The starting design was a 118-residue nanobody (VHH) modelled against the hydrogenase maturation factor HypA from an Altiarchaeales archaeon.

Target: MQMHEFSIAADIVDSAIKEAEDHKAKKIKEILLEIGQLTLINPEQLEFAIQSTASDTIADGLKIRIEILPVEIECEEKHRNKVEYRGKDYFLFLSELKCPECGKPVRIISGKECILKRIVAE

Starting nanobody: QVQLVQSGGGLVQAGGSLRLSCAASVRLSSLIVIGWYRQAPGKQRELVADITTFGITIYADSGKGRFTISRDNAKNTVYLQMNRLKPEDTAVYYCHAISYDNPGESAWGQGTQVTVSS

Numbering is sequential along each chain, with no antibody scheme, and all mutations are in the nanobody. Binding outcomes were judged from the interfaces of predicted structures, and nothing was measured.

The nanobody sat across three neighbouring patches. Its I32, V33, Y37, I58, H96 and I98 gathered around the helical target residues Y90, F91 and L94. In CDR2, F54 and I56 covered target H4, I8, T39, L40, I41 and C114. In CDR3, Y100 and P103 lay along target L97, V106, I108 and K112. This design was the first baseline, the best so far against which each trial was compared.

## Trial 1: G55N and G104Y

With G55N and G104Y, affinity probably sank below the baseline. G55 in CDR2 had grazed target H4, and G104 in CDR3 had brushed target L94, S95 and L97. The variant could not be placed confidently. Either glycine may have provided needed space or flexibility.

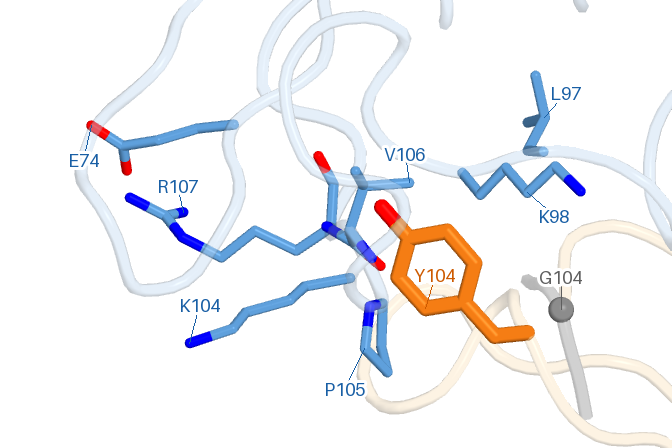
G104Y overlaid on the earlier pose near target L97, P105 and V106, with the old side chain gray, the new orange and target residues blue. Each close-up shows one of several predicted models, with close polar atoms joined by dashes; the description keeps to bonds found in a majority of the models.

## Trial 2: P103Y

Versus the baseline, P103Y was predicted to bind far worse. The CDR3 proline had nestled against target L97, V106 and I108, but tyrosine gave no reliable pose. Proline offers a compact nonpolar surface and restrains the backbone, and both may have mattered.

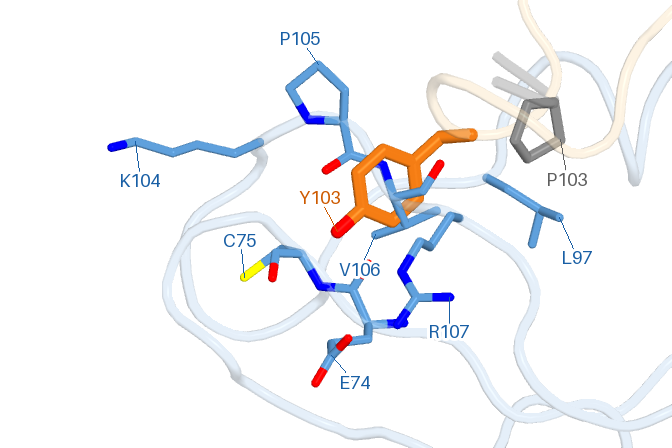
P103Y overlaid on the earlier pose near target L97, V106 and R107.

## Trial 3: D101Y

D101Y likely disfavored complex formation strongly. D101 in CDR3 had only skimmed target V106 and R107, yet the variant's placement became uncertain. Such light contacts do not explain so large a loss.

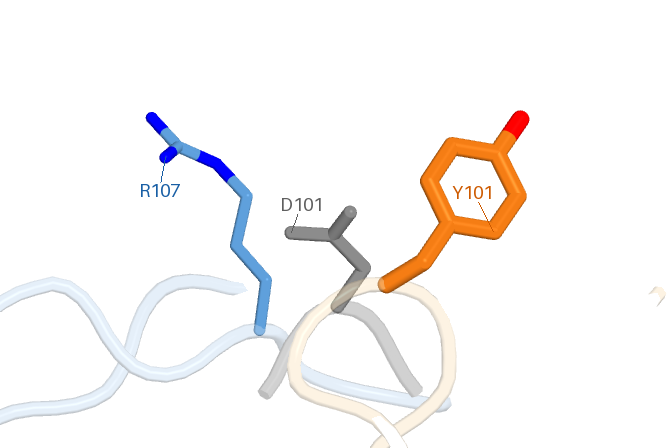
D101Y overlaid on the earlier pose beside target R107.

## Trial 4: D101Y and P103M

For predicted binding, D101Y with P103M was very harmful. No dependable pose emerged. Methionine kept position 103 hydrophobic but did not rescue D101Y, and its own effect could not be separated.

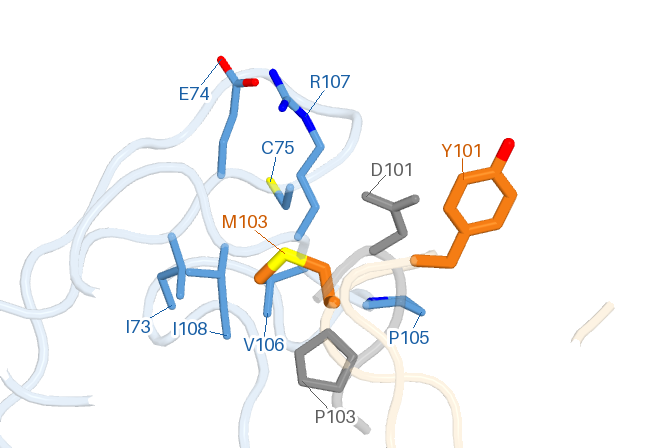
D101Y and P103M overlaid on the earlier pose near target V106, R107 and I108.

## Trial 5: G55Y and Y100K

With G55Y and Y100K, expected binding went down sharply. Y100 had hydrogen-bonded backbone to backbone with target I108 and rested against target I108 and K112. The variant had no trustworthy pose. Lysine might have been repelled by target K112, or tyrosine might have crowded target H4.

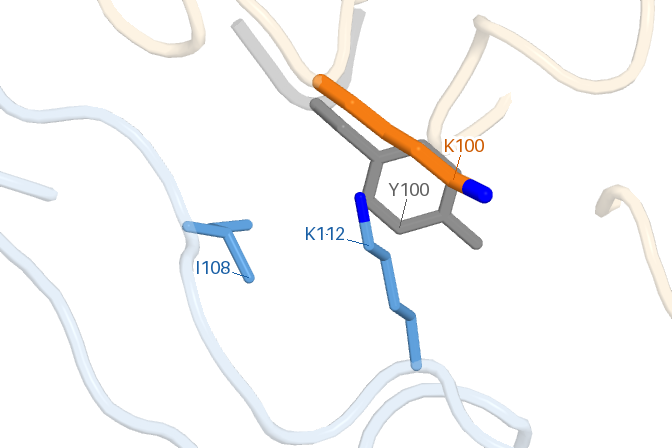
Y100K overlaid on the earlier pose beside target I108 and K112.

## Trial 6: I32T and D101E

With I32T and D101E, affinity probably fell far below the baseline. I32 in CDR1 had leaned on target Y90 and L94, and the variant could not be reliably positioned. Threonine put a hydroxyl in that hydrophobic patch, while glutamate kept the charge but lengthened the side chain. Either could have been responsible.

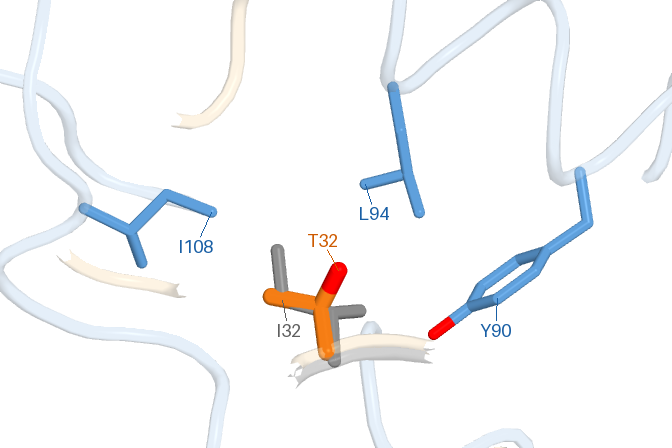
I32T overlaid on the earlier pose near target Y90, L94 and I108.

## Trial 7: G104L

Versus the baseline, G104L was predicted to bind much worse, and its pose was unresolved. This isolated a position from trial 1, suggesting that there was little room beside target L94, S95 and L97, or that CDR3 needed glycine's backbone freedom.

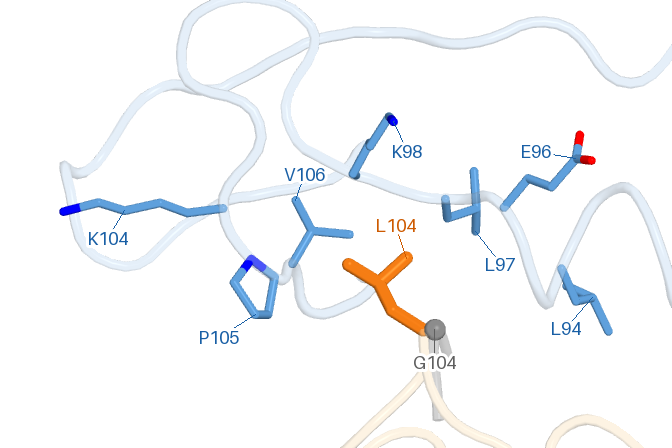
G104L overlaid on the earlier pose near target L94, L97 and V106.

## Trial 8: P103T

P103T likely disfavored complex formation. Threonine is close to proline in size and cost less than tyrosine had, but it too gave no convincing pose. Excess bulk therefore seemed an incomplete explanation, and the proline ring itself probably mattered.

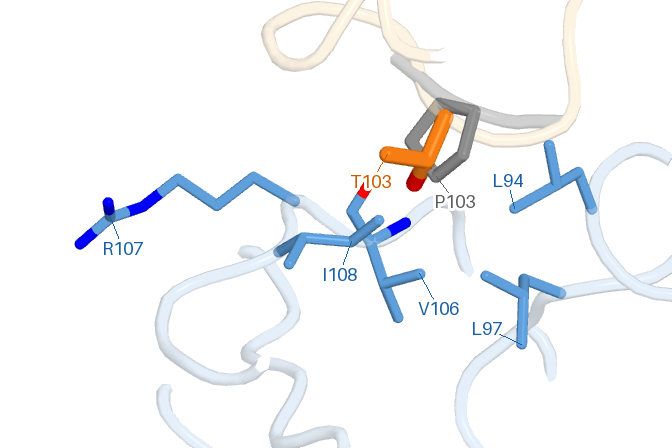
P103T overlaid on the earlier pose near target L97, V106 and I108.

## Trial 9: Y100V and P103L

For modelled binding, Y100V with P103L was severely harmful, leaving no credible pose. Both CDR3 rings beside target I108 became branched aliphatic chains. Hydrophobicity alone apparently did not suffice, though the loss could not be assigned to one mutation.

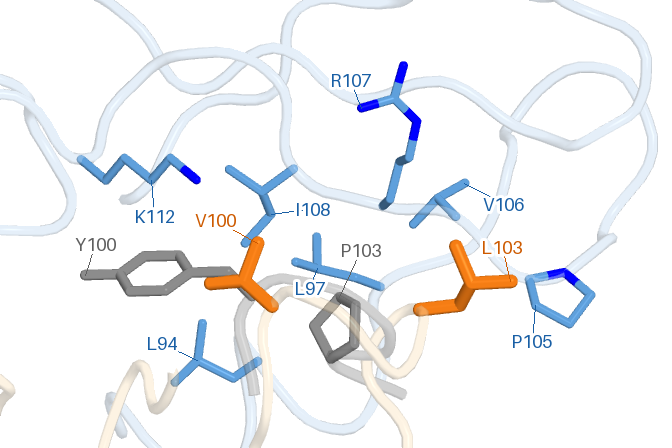
Y100V and P103L overlaid on the earlier pose near target V106, I108 and K112.

## Trial 10: I56H

With I56H, predicted binding stayed about level. The CDR2 isoleucine had touched target H4, L40 and I41. Histidine kept the first two, lost the third and hydrogen-bonded to target H4, so the polar gain may have offset the lost packing. The baseline kept I56.

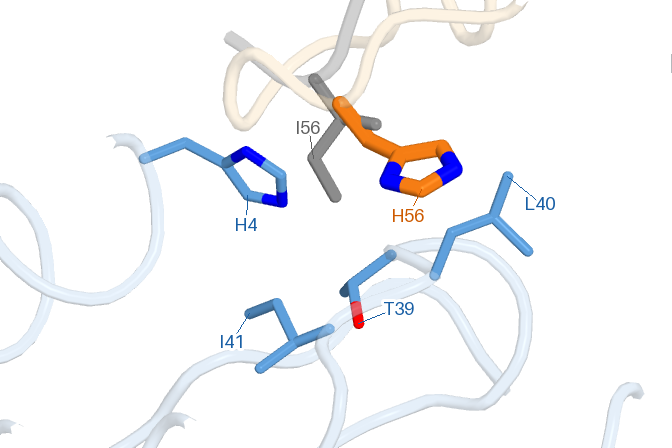
I56H beside target H4, L40 and I41.

## Trial 11: F54Y and Y100F

With F54Y and Y100F, affinity probably rose above the baseline. Y54 kept phenylalanine's contacts with target T39, I41 and C114, lost target I8, and hydrogen-bonded to the backbone of target K112. F100 retained tyrosine's backbone bond and packing, so that hydroxyl seemed dispensable.

Elsewhere, nanobody T52 reached target L40, while I32 left target Y90 and Y37 left target F91. The new hydrogen bond may have helped, but neither mutation was tested alone. Both entered the baseline.

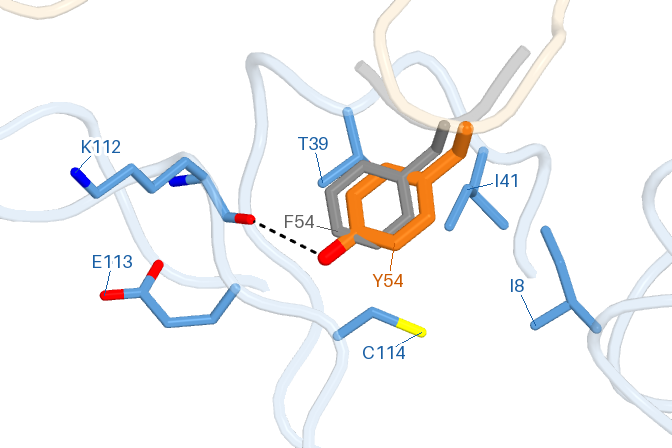
F54Y near target T39, I41, K112 and C114.

## Trial 12: T52F

Versus the new baseline, T52F was predicted to bind far better. Threonine in CDR2 had touched target L40, whereas phenylalanine spanned target L40 and Y90. Its broad nonpolar ring plausibly filled the space between two patches. Nanobody T57 also met target H4, while Y54 lost target I41. T52F was carried forward.

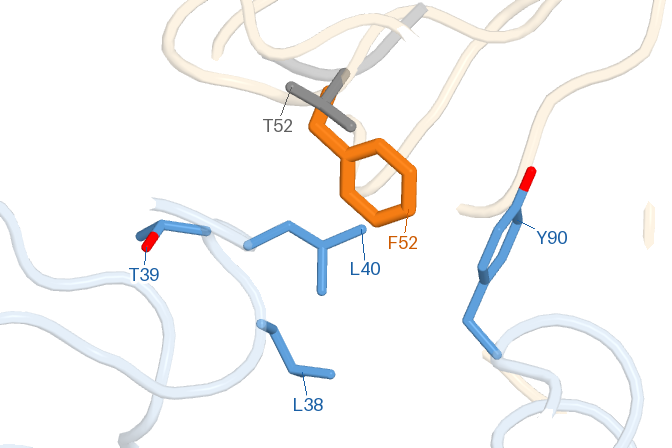
T52F near target L40 and Y90.

## Trial 13: F52V

F52V likely disfavored complex formation heavily. Valine still touched target L40 and Y90, added target T39, and came with a few new contacts elsewhere. However, nanobody D50 lost its hydrogen bond and packing with target Y90, and I32 lost target L38. Like threonine, valine was probably too small to fill the site. F52 stayed.

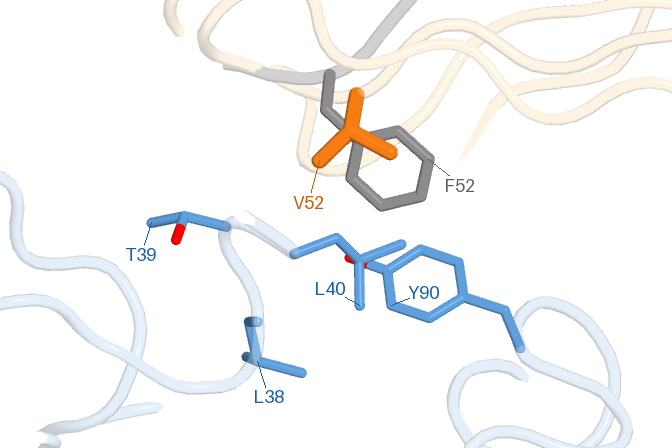
F52V near target T39, L40 and Y90.

## Trial 14: F100L

For predicted binding, F100L was harmful. Leucine preserved the backbone bond to target I108 and the packing with target I108 and K112, and nanobody S29 and T53 even gained hydrogen bonds to target K112. The contacts did not explain the decline, though a flat ring may fit this surface better. F100 stayed.

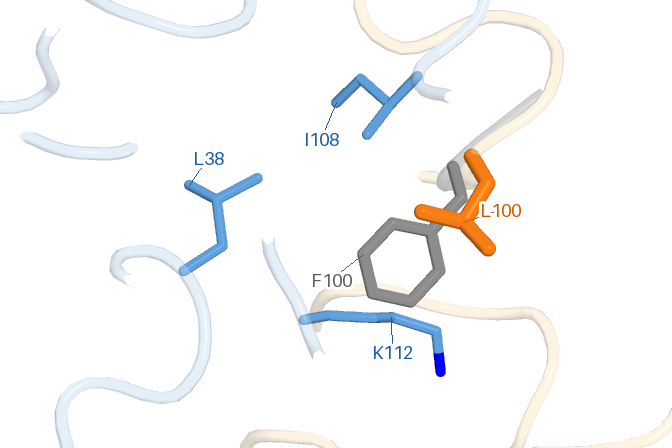
F100L near target L38, I108 and K112.

## Trial 15: T57N and S106N

With T57N and S106N, computed binding dropped steeply. T57 in CDR2 had rested on target H4, and S106 in CDR3 had grazed target F91. Neither asparagine held a stable contact. Although nanobody I56 gained target H4, D50 and I58 lost packing with target Y90, and I32 with target L38. This wider loosening may explain the loss, and the pair was dropped.

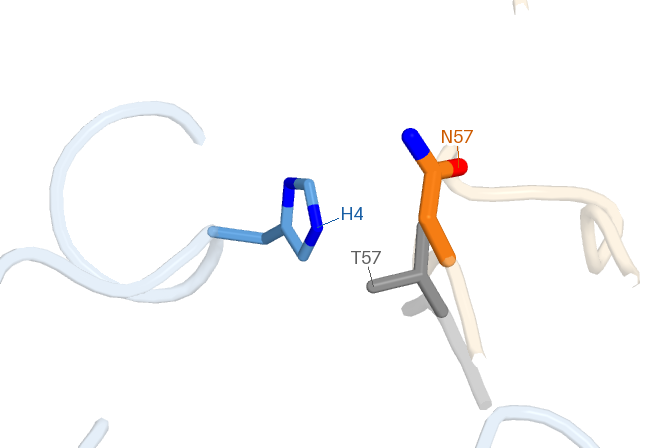
T57N beside target H4.

## Trial 16: I98F

With I98F, affinity probably climbed above the baseline. Isoleucine in CDR3 had covered target F91 and L94, and phenylalanine extended this to target S95. Nanobody Y37 regained target F91, and N102 formed a backbone-to-backbone hydrogen bond with target V106. The larger ring may have seated CDR3 more snugly. I98F joined the baseline.

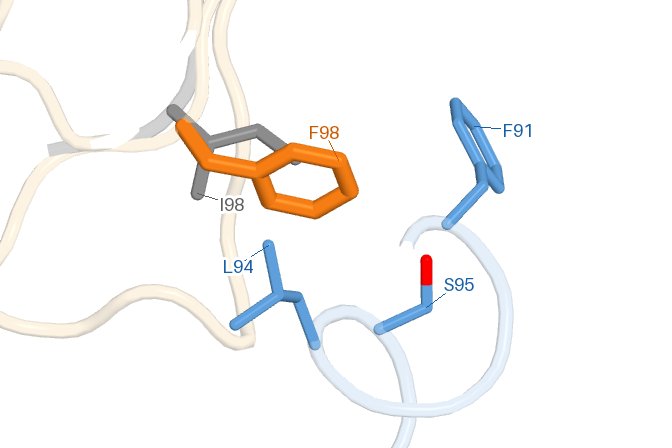
I98F against target F91, L94 and S95.

## Trial 17: D101G

Versus the baseline, D101G was predicted to bind far worse, with no settled pose. Glycine adds no bulk, so crowding could not explain every loss at this position. Aspartate may have shaped the loop or complemented target R107 at a particular distance, although its faint contacts established neither. D101 stayed.

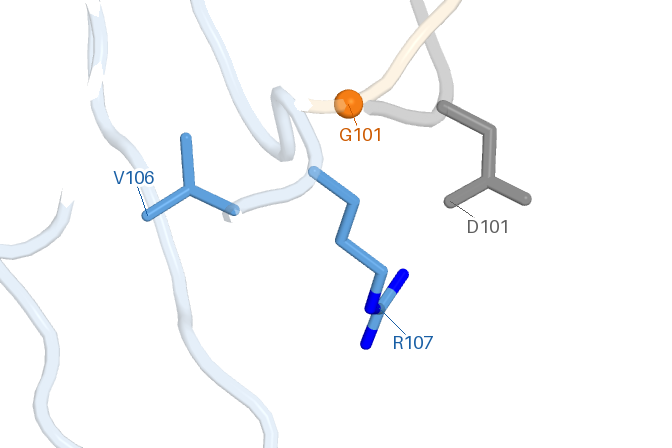
D101G overlaid on the earlier pose beside target V106 and R107.

## What the target wants

The best design came from trial 16 and carried T52F, F54Y, I98F and Y100F. It had a confidently modelled interface and was predicted to bind far better than the start.

Final nanobody: QVQLVQSGGGLVQAGGSLRLSCAASVRLSSLIVIGWYRQAPGKQRELVADIFTYGITIYADSGKGRFTISRDNAKNTVYLQMNRLKPEDTAVYYCHAFSFDNPGESAWGQGTQVTVSS

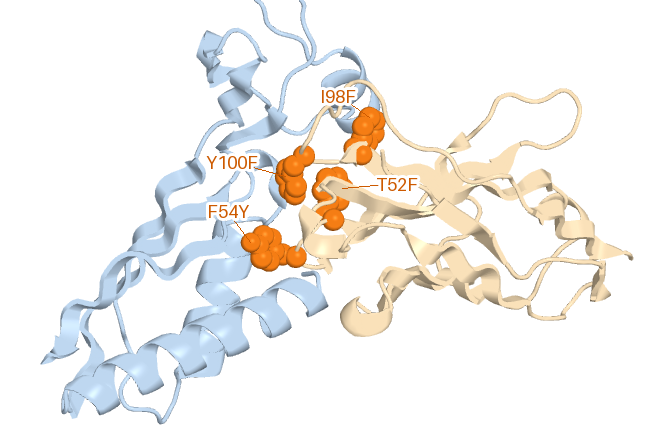
The final complex, with the target pale blue, the nanobody pale orange and side chains changed from the start as orange spheres.

The predictions favor aromatic side chains on this largely nonpolar surface. In the nanobody, that means phenylalanine at 52 bridging target L40 and Y90, phenylalanine at 98 on target F91, L94 and S95, and a ring at 100 against target I108 and K112. Tyrosine at 54, on target T39 and C114, was favored only as part of a pair, while 56 accepted isoleucine or histidine.

Around these, the favored model has nanobody D50 hydrogen-bonded to target Y90, with I58 alongside, I32 on target L38 and L94, and Y37, H96 and W108 around target F91. Backbone hydrogen bonds join nanobody F100 and N102 to target I108 and V106, and G55 to target H4.

The predictions argue against small residues at 52, leucine at 100, and paired asparagines at 57 and 106. They also favor keeping nanobody D101, P103 and G104, since every variant that altered one lost its confident pose, even where the original residue hardly met the target.